# Shaping a minibinder against an EfeO-type cupredoxin-like protein

A phenylalanine sits in a loop of our target, an EfeO-type cupredoxin-like domain-containing protein from Actinomycetota. Beside its aromatic ring run strands that mix hydrophobic, polar and charged side chains. Here we follow a 64-residue minibinder against that surface, comparing each variant with the working design, the best one so far. Every outcome comes from scoring the interface of a predicted structure, so neither structures nor outcomes are measured.

Target sequence: MKRLGLVAALLVGLAAPAQAGKPIQQTRVQVVAEEYDFALSRRTVYTGPAVIQLANFGEDPHDLRLHRIGGTKTFALGEVGPGDSSDLRTTLSTGRYVLWCSISDHRARGMEAQLVVKKKPKKKHRS

Starting binder: QKYDMREVEFAGKLFPAIKISDNEYYVLEKDKEDPKVVYGIKVRIENGKIKVLGVVDYTDILNQ

In silico complex, binder last:
Amino acid sequence: MKRLGLVAALLVGLAAPAQAGKPIQQTRVQVVAEEYDFALSRRTVYTGPAVIQLANFGEDPHDLRLHRIGGTKTFALGEVGPGDSSDLRTTLSTGRYVLWCSISDHRARGMEAQLVVKKKPKKKHRS
Amino acid sequence: QKYDMREVEFAGKLFPAIKISDNEYYVLEKDKEDPKVVYGIKVRIENGKIKVLGVVDYTDILNQ
Repeated sequence: MKRLGLVAALLVGLAAPAQAGKPIQQTRVQVVAEEYDFALSRRTVYTGPAVIQLANFGEDPHDLRLHRIGGTKTFALGEVGPGDSSDLRTTLSTGRYVLWCSISDHRARGMEAQLVVKKKPKKKHRS
Repeated sequence: QKYDMREVEFAGKLFPAIKISDNEYYVLEKDKEDPKVVYGIKVRIENGKIKVLGVVDYTDILNQ
């Protein structure tokens, strides 16, 4: 019944004992490209530091643009070839982001997605 | 908890995969920086062609 393999979990906690608080959790989202679509591992995340990985499982090169609706910046990840992946690191603000491939007519053909970024819940009471 | 582990070739690279049916797999890809984070890319393979059906965060299933 147990789905856990052994054991590597048993070595958790060898980190230096420097802090009383929990580590800051970094949002990670994979964007998988195939002509002409983006599939996301998550469509809703919290604000804060994030890594967006573009993984290309298509036959053409694809890139990634990331823009918060109402914002002024467009973040960019360059072309990724078939079978390759690359990471975009950014800090996500609350709001709705549009992601698209900027190569040729790929966006018009459907290479666009949205990522919803929510405020983190208020801190739980901890005495 | 036993997985049918295979390898899937794509673009000249071998990816570890979990076979889930005759022609469907989860292709596994670890995060480049945090090896505890694993994505499962659900694919169908027919006549040497790969089709992406979706992607999930596989970390909770595989590492917990």

At the start, the binder's Phe10, Phe15, Val27 and Ile41 gather around that ring, target Phe57. The binder's fifth strand runs past target Val32 and Glu34, while a charged binder loop faces target Arg28 and Arg89.

## The binder's sheet and chain ends

The first variant puts methionine in place of Gln1, at the binder's tip, and phenylalanine in place of Tyr39, in its fourth strand. The modelled interface deteriorates sharply. Position 1 has no lasting contact either way. The new phenylalanine keeps tyrosine's contacts with target Gln30 and Ser41 and adds Arg28. The missing hydroxyl may matter among these polar neighbours, but the two mutations cannot be judged separately.

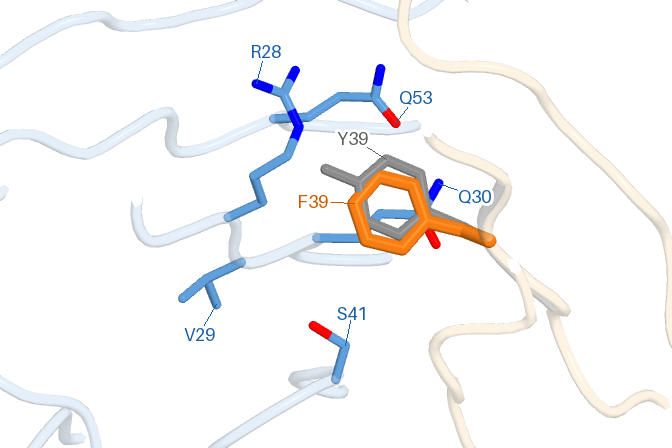
Phenylalanine (orange) in place of Tyr39 (gray, overlaid on the new pose), with target residues including Arg28, Gln30 and Ser41 in blue. Only one of the repeated predictions is pictured each time, with dashes for its possible hydrogen bonds; the text counts only contacts that most of the models share.

Glutamate in place of Ile61, in the binder's tail, is predicted to destabilize the complex. A hydrophobic side chain becomes a charged one, but neither holds on to the target, so the contacts leave this result unexplained.

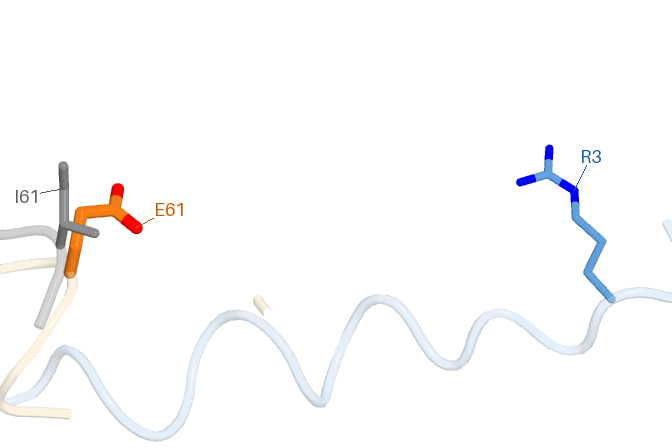
Glutamate in place of Ile61, shown with target Arg3.

With leucine in place of Lys51, in the binder's fifth strand, the modelled interface deteriorates. Both side chains only graze target Glu34, and the binder settles into a different position. Lysine's positive charge may be useful near that acid even without a salt bridge.

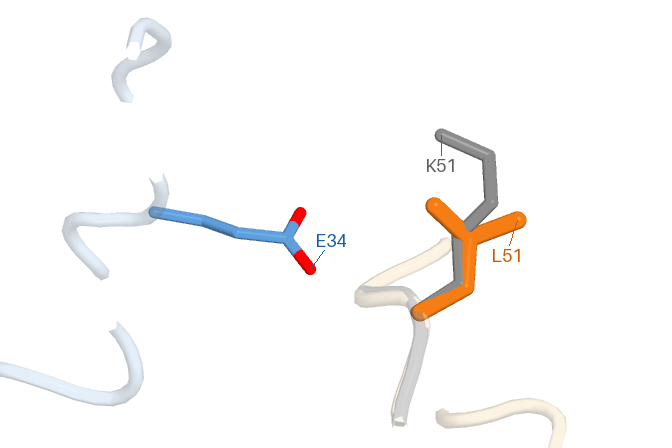
Leucine in place of Lys51, overlaid in the new pose with target Glu34.

Tryptophan in place of Gln1 and methionine in place of Asp60 are together predicted to destabilize the complex severely. Neither original residue, at opposite ends of the binder, has a steady target partner. The variant cannot be placed reliably on the target, leaving no new contacts to interpret.

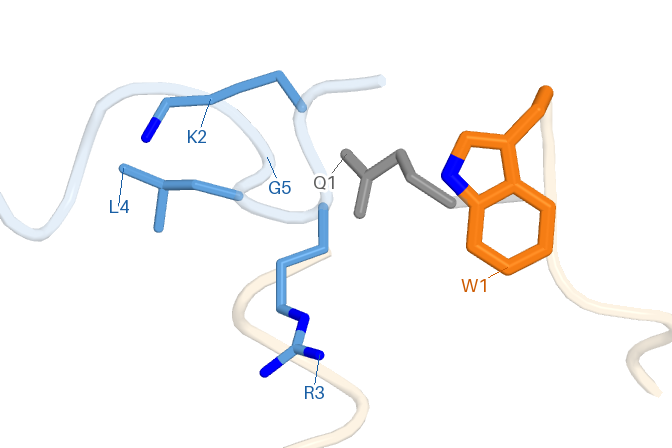
Tryptophan in place of Gln1, laid onto the earlier pose with target Lys2, Arg3 and Leu4.

Next come tyrosine in place of Lys13, in the binder's second strand, and lysine in place of Val52, in its fifth. The modelled interface deteriorates greatly, and the binder's placement becomes uncertain. In the working design, Lys13 forms a salt bridge with target Asp84 and a hydrogen bond to the backbone of target Gly83. Val52 rests against target Val32 and Glu34, with a backbone hydrogen bond to the latter. Removing the charge pair or pushing a charge into valine's snug spot could each be responsible.

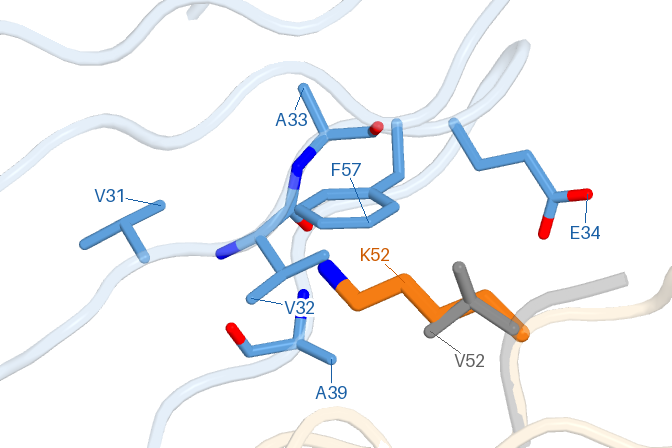
Lysine in place of Val52, laid onto the earlier pose with target Val32, Glu34 and Phe57.

Threonine in place of Ile41, in the fourth strand, paired with aspartate in place of the terminal Gln64, is predicted to destabilize the complex. Binder Ile41 touches target Gln30, Val32 and Phe57. The smaller, more polar threonine loses Gln30, and binder Phe15 also slips off Phe57. Position 64 has no steady contact before or after, so looser packing is the likelier cause, though unproven.

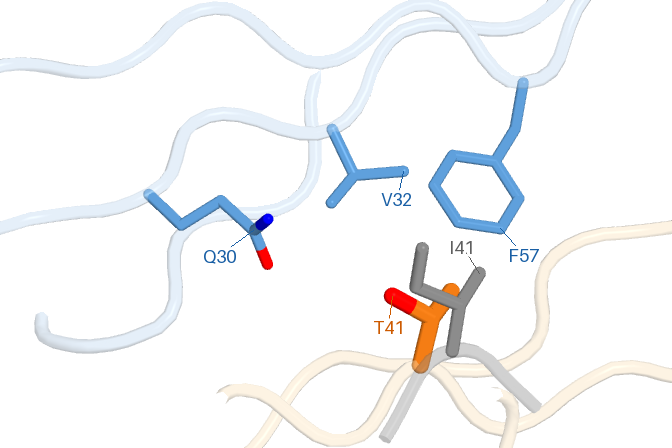
Threonine in place of Ile41, with target Gln30, Val32 and Phe57.

Valine in place of Ile50 trims one carbon from the binder's fifth strand, and the modelled interface deteriorates. Isoleucine brushes target Glu34 and Phe57, whereas valine reaches only Glu34. Elsewhere some contacts form, but binder Glu33 loses its salt bridge to target Arg28 and binder Tyr39 leaves target Ser41. Even a peripheral side chain may help seat the sheet.

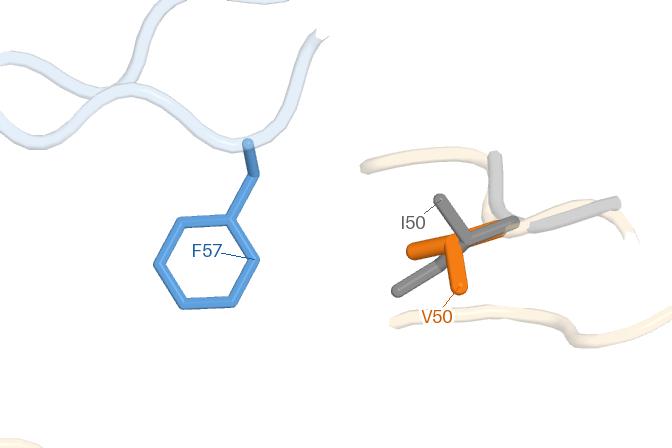
Valine in place of Ile50, with target Phe57.

## The charged loop and the strands around it

Arginine in place of Glu29, in the binder's third strand, is predicted to destabilize the complex strongly. Glutamate hydrogen-bonds to target Gln30, while arginine lies against target Phe57 and bonds to Ser85. The binder shifts, and its Lys13 loses its packing against target Gly83. A long, positive side chain may find new partners here at the expense of the overall fit.

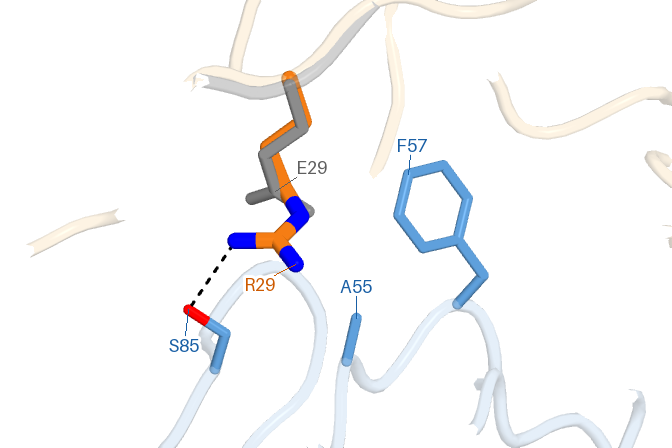
Arginine in place of Glu29, overlaid in the new pose with target Ala55, Phe57 and Ser85.

With arginine in place of Asp31, in the charged loop, and serine in place of Tyr39, the modelled interface deteriorates sharply. The binder's salt bridge to target Arg28 becomes a meeting of positive charges. Serine only skims target Arg28 and Gln30, where tyrosine lay against Gln30 and Ser41, and the pose moves. Repulsion and lost packing are both plausible causes.

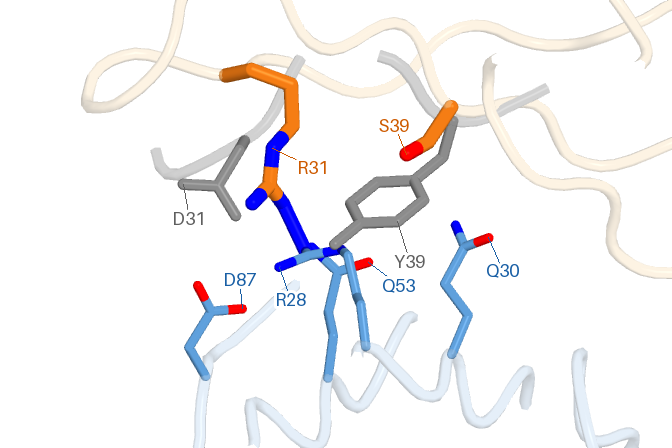
Arginine in place of Asp31 and serine in place of Tyr39, overlaid in the new pose with target Arg28, Gln30, Gln53 and Asp87.

On the binder's fifth strand, arginine in place of Ile50 and lysine in place of Val52 are predicted to destabilize the complex greatly. No dependable pose emerges. The original side chains lie by target Val32, Glu34 and Phe57, a patch that may suit compact hydrophobic residues despite its acid. Both variants carrying Lys52 fare badly, but neither tests it alone.

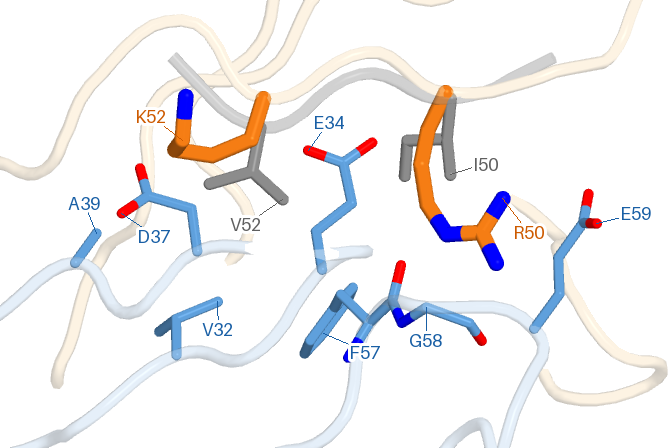
Arginine in place of Ile50 and lysine in place of Val52, laid onto the earlier pose with target Val32, Glu34 and Phe57.

Tyrosine in place of Asp31 changes only the binder's loop, and the modelled interface deteriorates steeply. The ring settles against target Val51 and Asp87, but target Arg28 loses its salt bridges to both binder Asp31 and binder Glu33. The added packing apparently cannot replace that charge pairing.

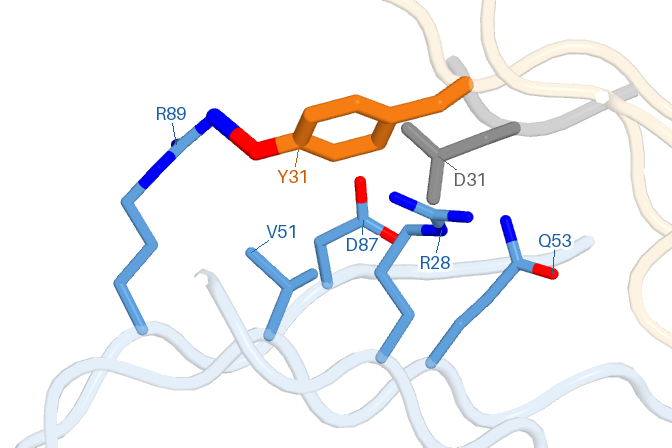
Tyrosine in place of Asp31, with target Arg28, Val51 and Asp87.

Further along the binder's loop, lysine in place of Glu33 is predicted to destabilize the complex severely. Glutamate pairs with target Arg28 and Arg89. Lysine instead brings a positive charge up against Arg89, and the binder moves. Turning attraction into repulsion is the natural explanation.

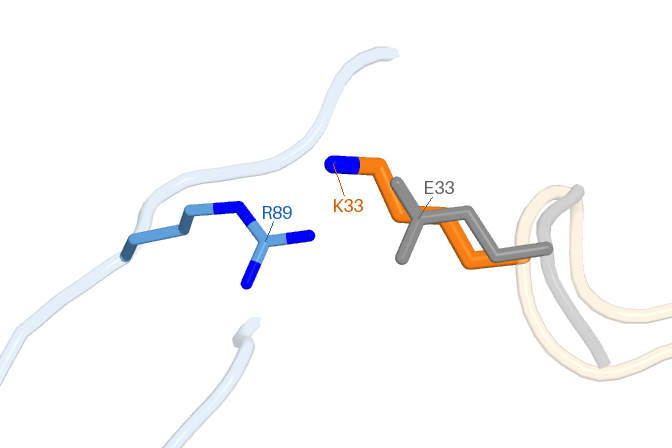
Lysine in place of Glu33, overlaid in the new pose with target Arg89.

Back on the third strand, valine in place of Glu29 makes the modelled interface deteriorate. Its side chain cannot keep the hydrogen bond to target Gln30 and makes only glancing contact with Gln30 and Gln53. As the binder repositions, its Lys13 loses the bond to target Gly83 and its Glu33 the bridge to target Arg28. A short hydrophobe seems poorly matched to these glutamines.

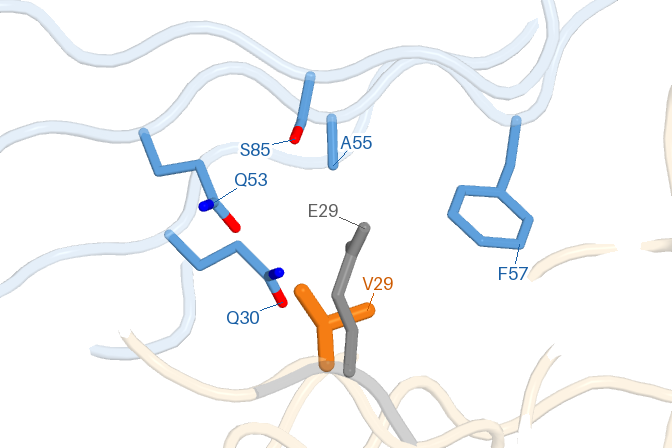
Valine in place of Glu29, with target Gln30, Gln53 and Phe57.

## Around target Phe57 and Gln30

Isoleucine in place of Phe15, in the binder's second strand, is predicted to destabilize the complex greatly. Phenylalanine meets the ring of target Phe57, while isoleucine finds no lasting partner. The pose changes, and binder Phe10 loses touch with target Gly58. Being hydrophobic appears insufficient here without the ring's reach and flat shape.

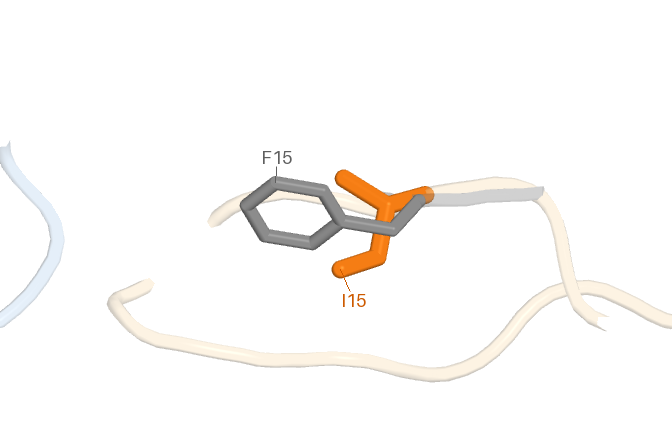
Isoleucine in place of Phe15, overlaid in the new pose, with no target residue near enough to draw.

Threonine in place of Val55, in the binder's fifth strand, is predicted to stabilize the complex. Threonine has nearly valine's shape and keeps its contacts with target Val32, Ala39, Leu40 and Ser41, while adding a hydrogen bond to target Gln30. That added bond with packing preserved probably explains the gain. Elsewhere, binder Glu29 bonds to target Ser85, and binder Glu33 gives up its bridge to target Arg28. This variant becomes the working design.

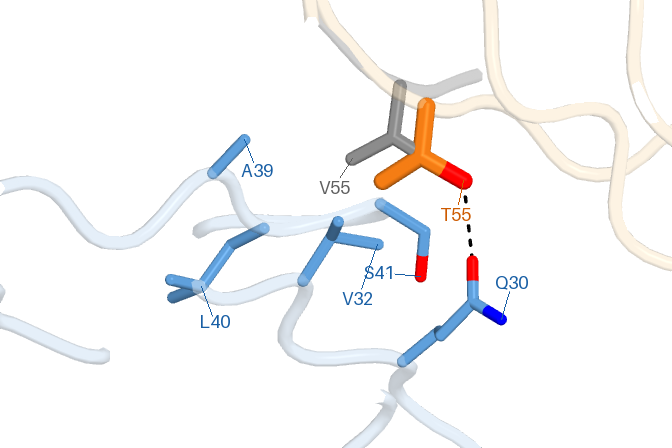
Threonine in place of Val55, with target Gln30, Val32, Ala39, Leu40 and Ser41.

## The polar rim and the binder's tail

With tryptophan in place of Lys32, in the binder's charged loop, the modelled interface deteriorates sharply. Lysine lies against target Ser85 and hydrogen-bonds to it, whereas tryptophan makes no consistent contact. The binder shifts, and its Val37 parts from target Arg28. This polar edge may accommodate a flexible side chain more easily than a bulky ring.

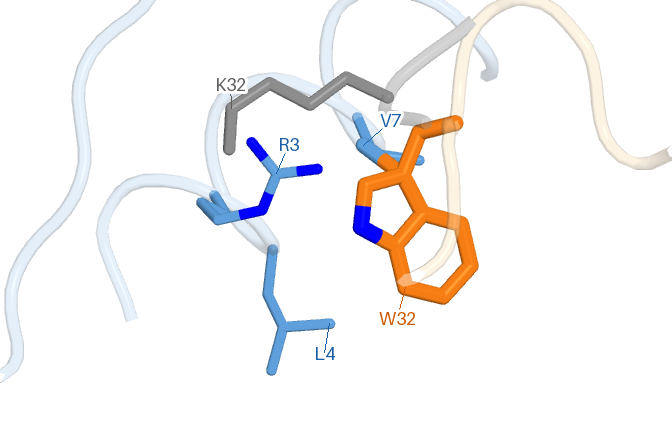
Tryptophan in place of Lys32, overlaid in the new pose with target Arg3, Leu4 and Val7.

Leucine in place of Tyr3 comes together with histidine in place of Glu29, and the modelled interface improves. Binder position 3, in a loop, has no steady contact in either form. Histidine trades glutamate's bond to target Ser85 for one to target Gln53 and leans on target Phe57, while binder Lys32 switches to Ser85's backbone. Arginine also reached Phe57 from here, so any benefit may lie in histidine's compact, polar ring, and Leu3 could contribute too. Both mutations join the working design.

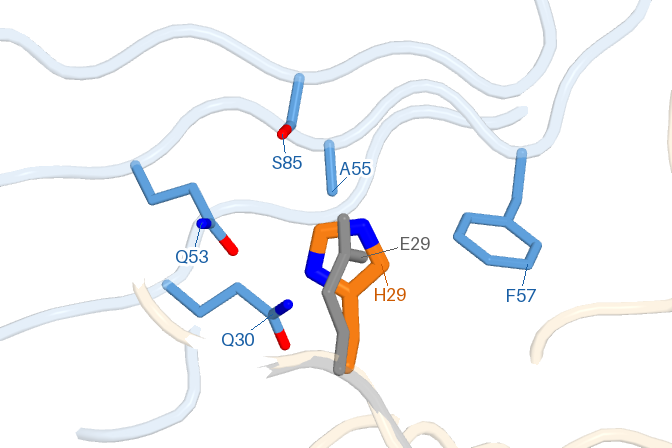
Histidine in place of Glu29, overlaid in the new pose with target Gln53, Phe57 and Ser85.

Leucine in place of Tyr58, in the binder's tail, is predicted to stabilize the complex. Neither residue steadily touches the target, so the effect seems indirect, through a change of pose. Target Arg28 swaps its salt bridge with binder Asp31 for one with binder Asp57, and Asp31 takes over the hydrogen bond to target Gln53 from binder His29. Binder Glu33 now touches target Asp87, and binder Thr55 leaves target Ala39. The contacts do not reveal why leucine prompts this, but the mutation is kept.

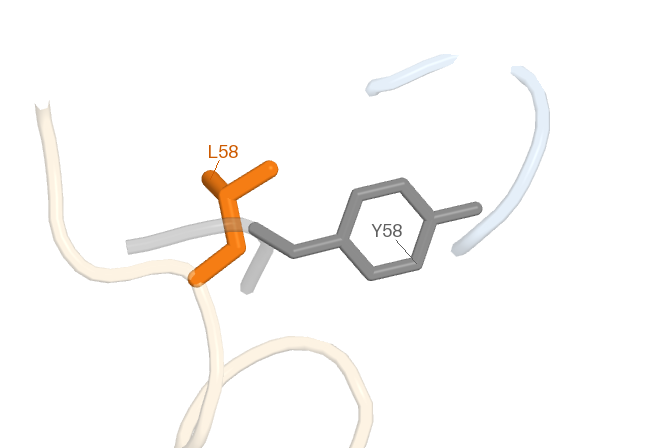
Leucine in place of Tyr58, overlaid in the new pose, with no target residue near enough to draw.

## The whole interface

The best design overall carries Leu3, His29, Thr55 and Leu58. Its interface is confidently predicted and, as modelled, greatly improved over the start.

Final binder: QKLDMREVEFAGKLFPAIKISDNEYYVLHKDKEDPKVVYGIKVRIENGKIKVLGTVDLTDILNQ

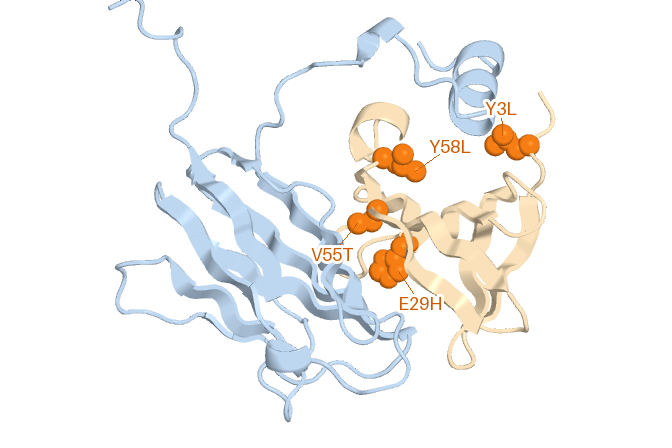
The final complex, with the target pale blue, the binder pale orange and the side chains that differ from the start as orange spheres.

The predictions favor a hydrophobic cradle for target Phe57, built from binder Phe10, Phe15, Val27 and Ile41, with an aromatic ring preferred at 15. At its edge, binder position 29 appears to suit histidine, although that mutation is never tested alone. Along the sheet, the favored design keeps Tyr39, hydrophobic Ile50 and Val52, and positive Lys51. At binder position 55, it has a small branched side chain that both packs and hydrogen-bonds to target Gln30.

Around the rim, the predictions favor complementary charges: binder Lys13 with target Asp84, binder Glu33 with target Arg89, and binder Asp57 and Asp60 with target Arg28. Binder Asp31 and Lys32 supply hydrogen bonds to target Gln53 and Ser85, respectively.

On the binder, they argue against positive charge at 31 or 33, bulky rings at 31 or 32, and arginine or valine at 29. Long positive side chains at 50 and 52 also look risky, though that evidence, like that for arginine at 31, comes from paired mutations. The tail deserves care as well, since residues with no steady target contact can move predicted stability in either direction.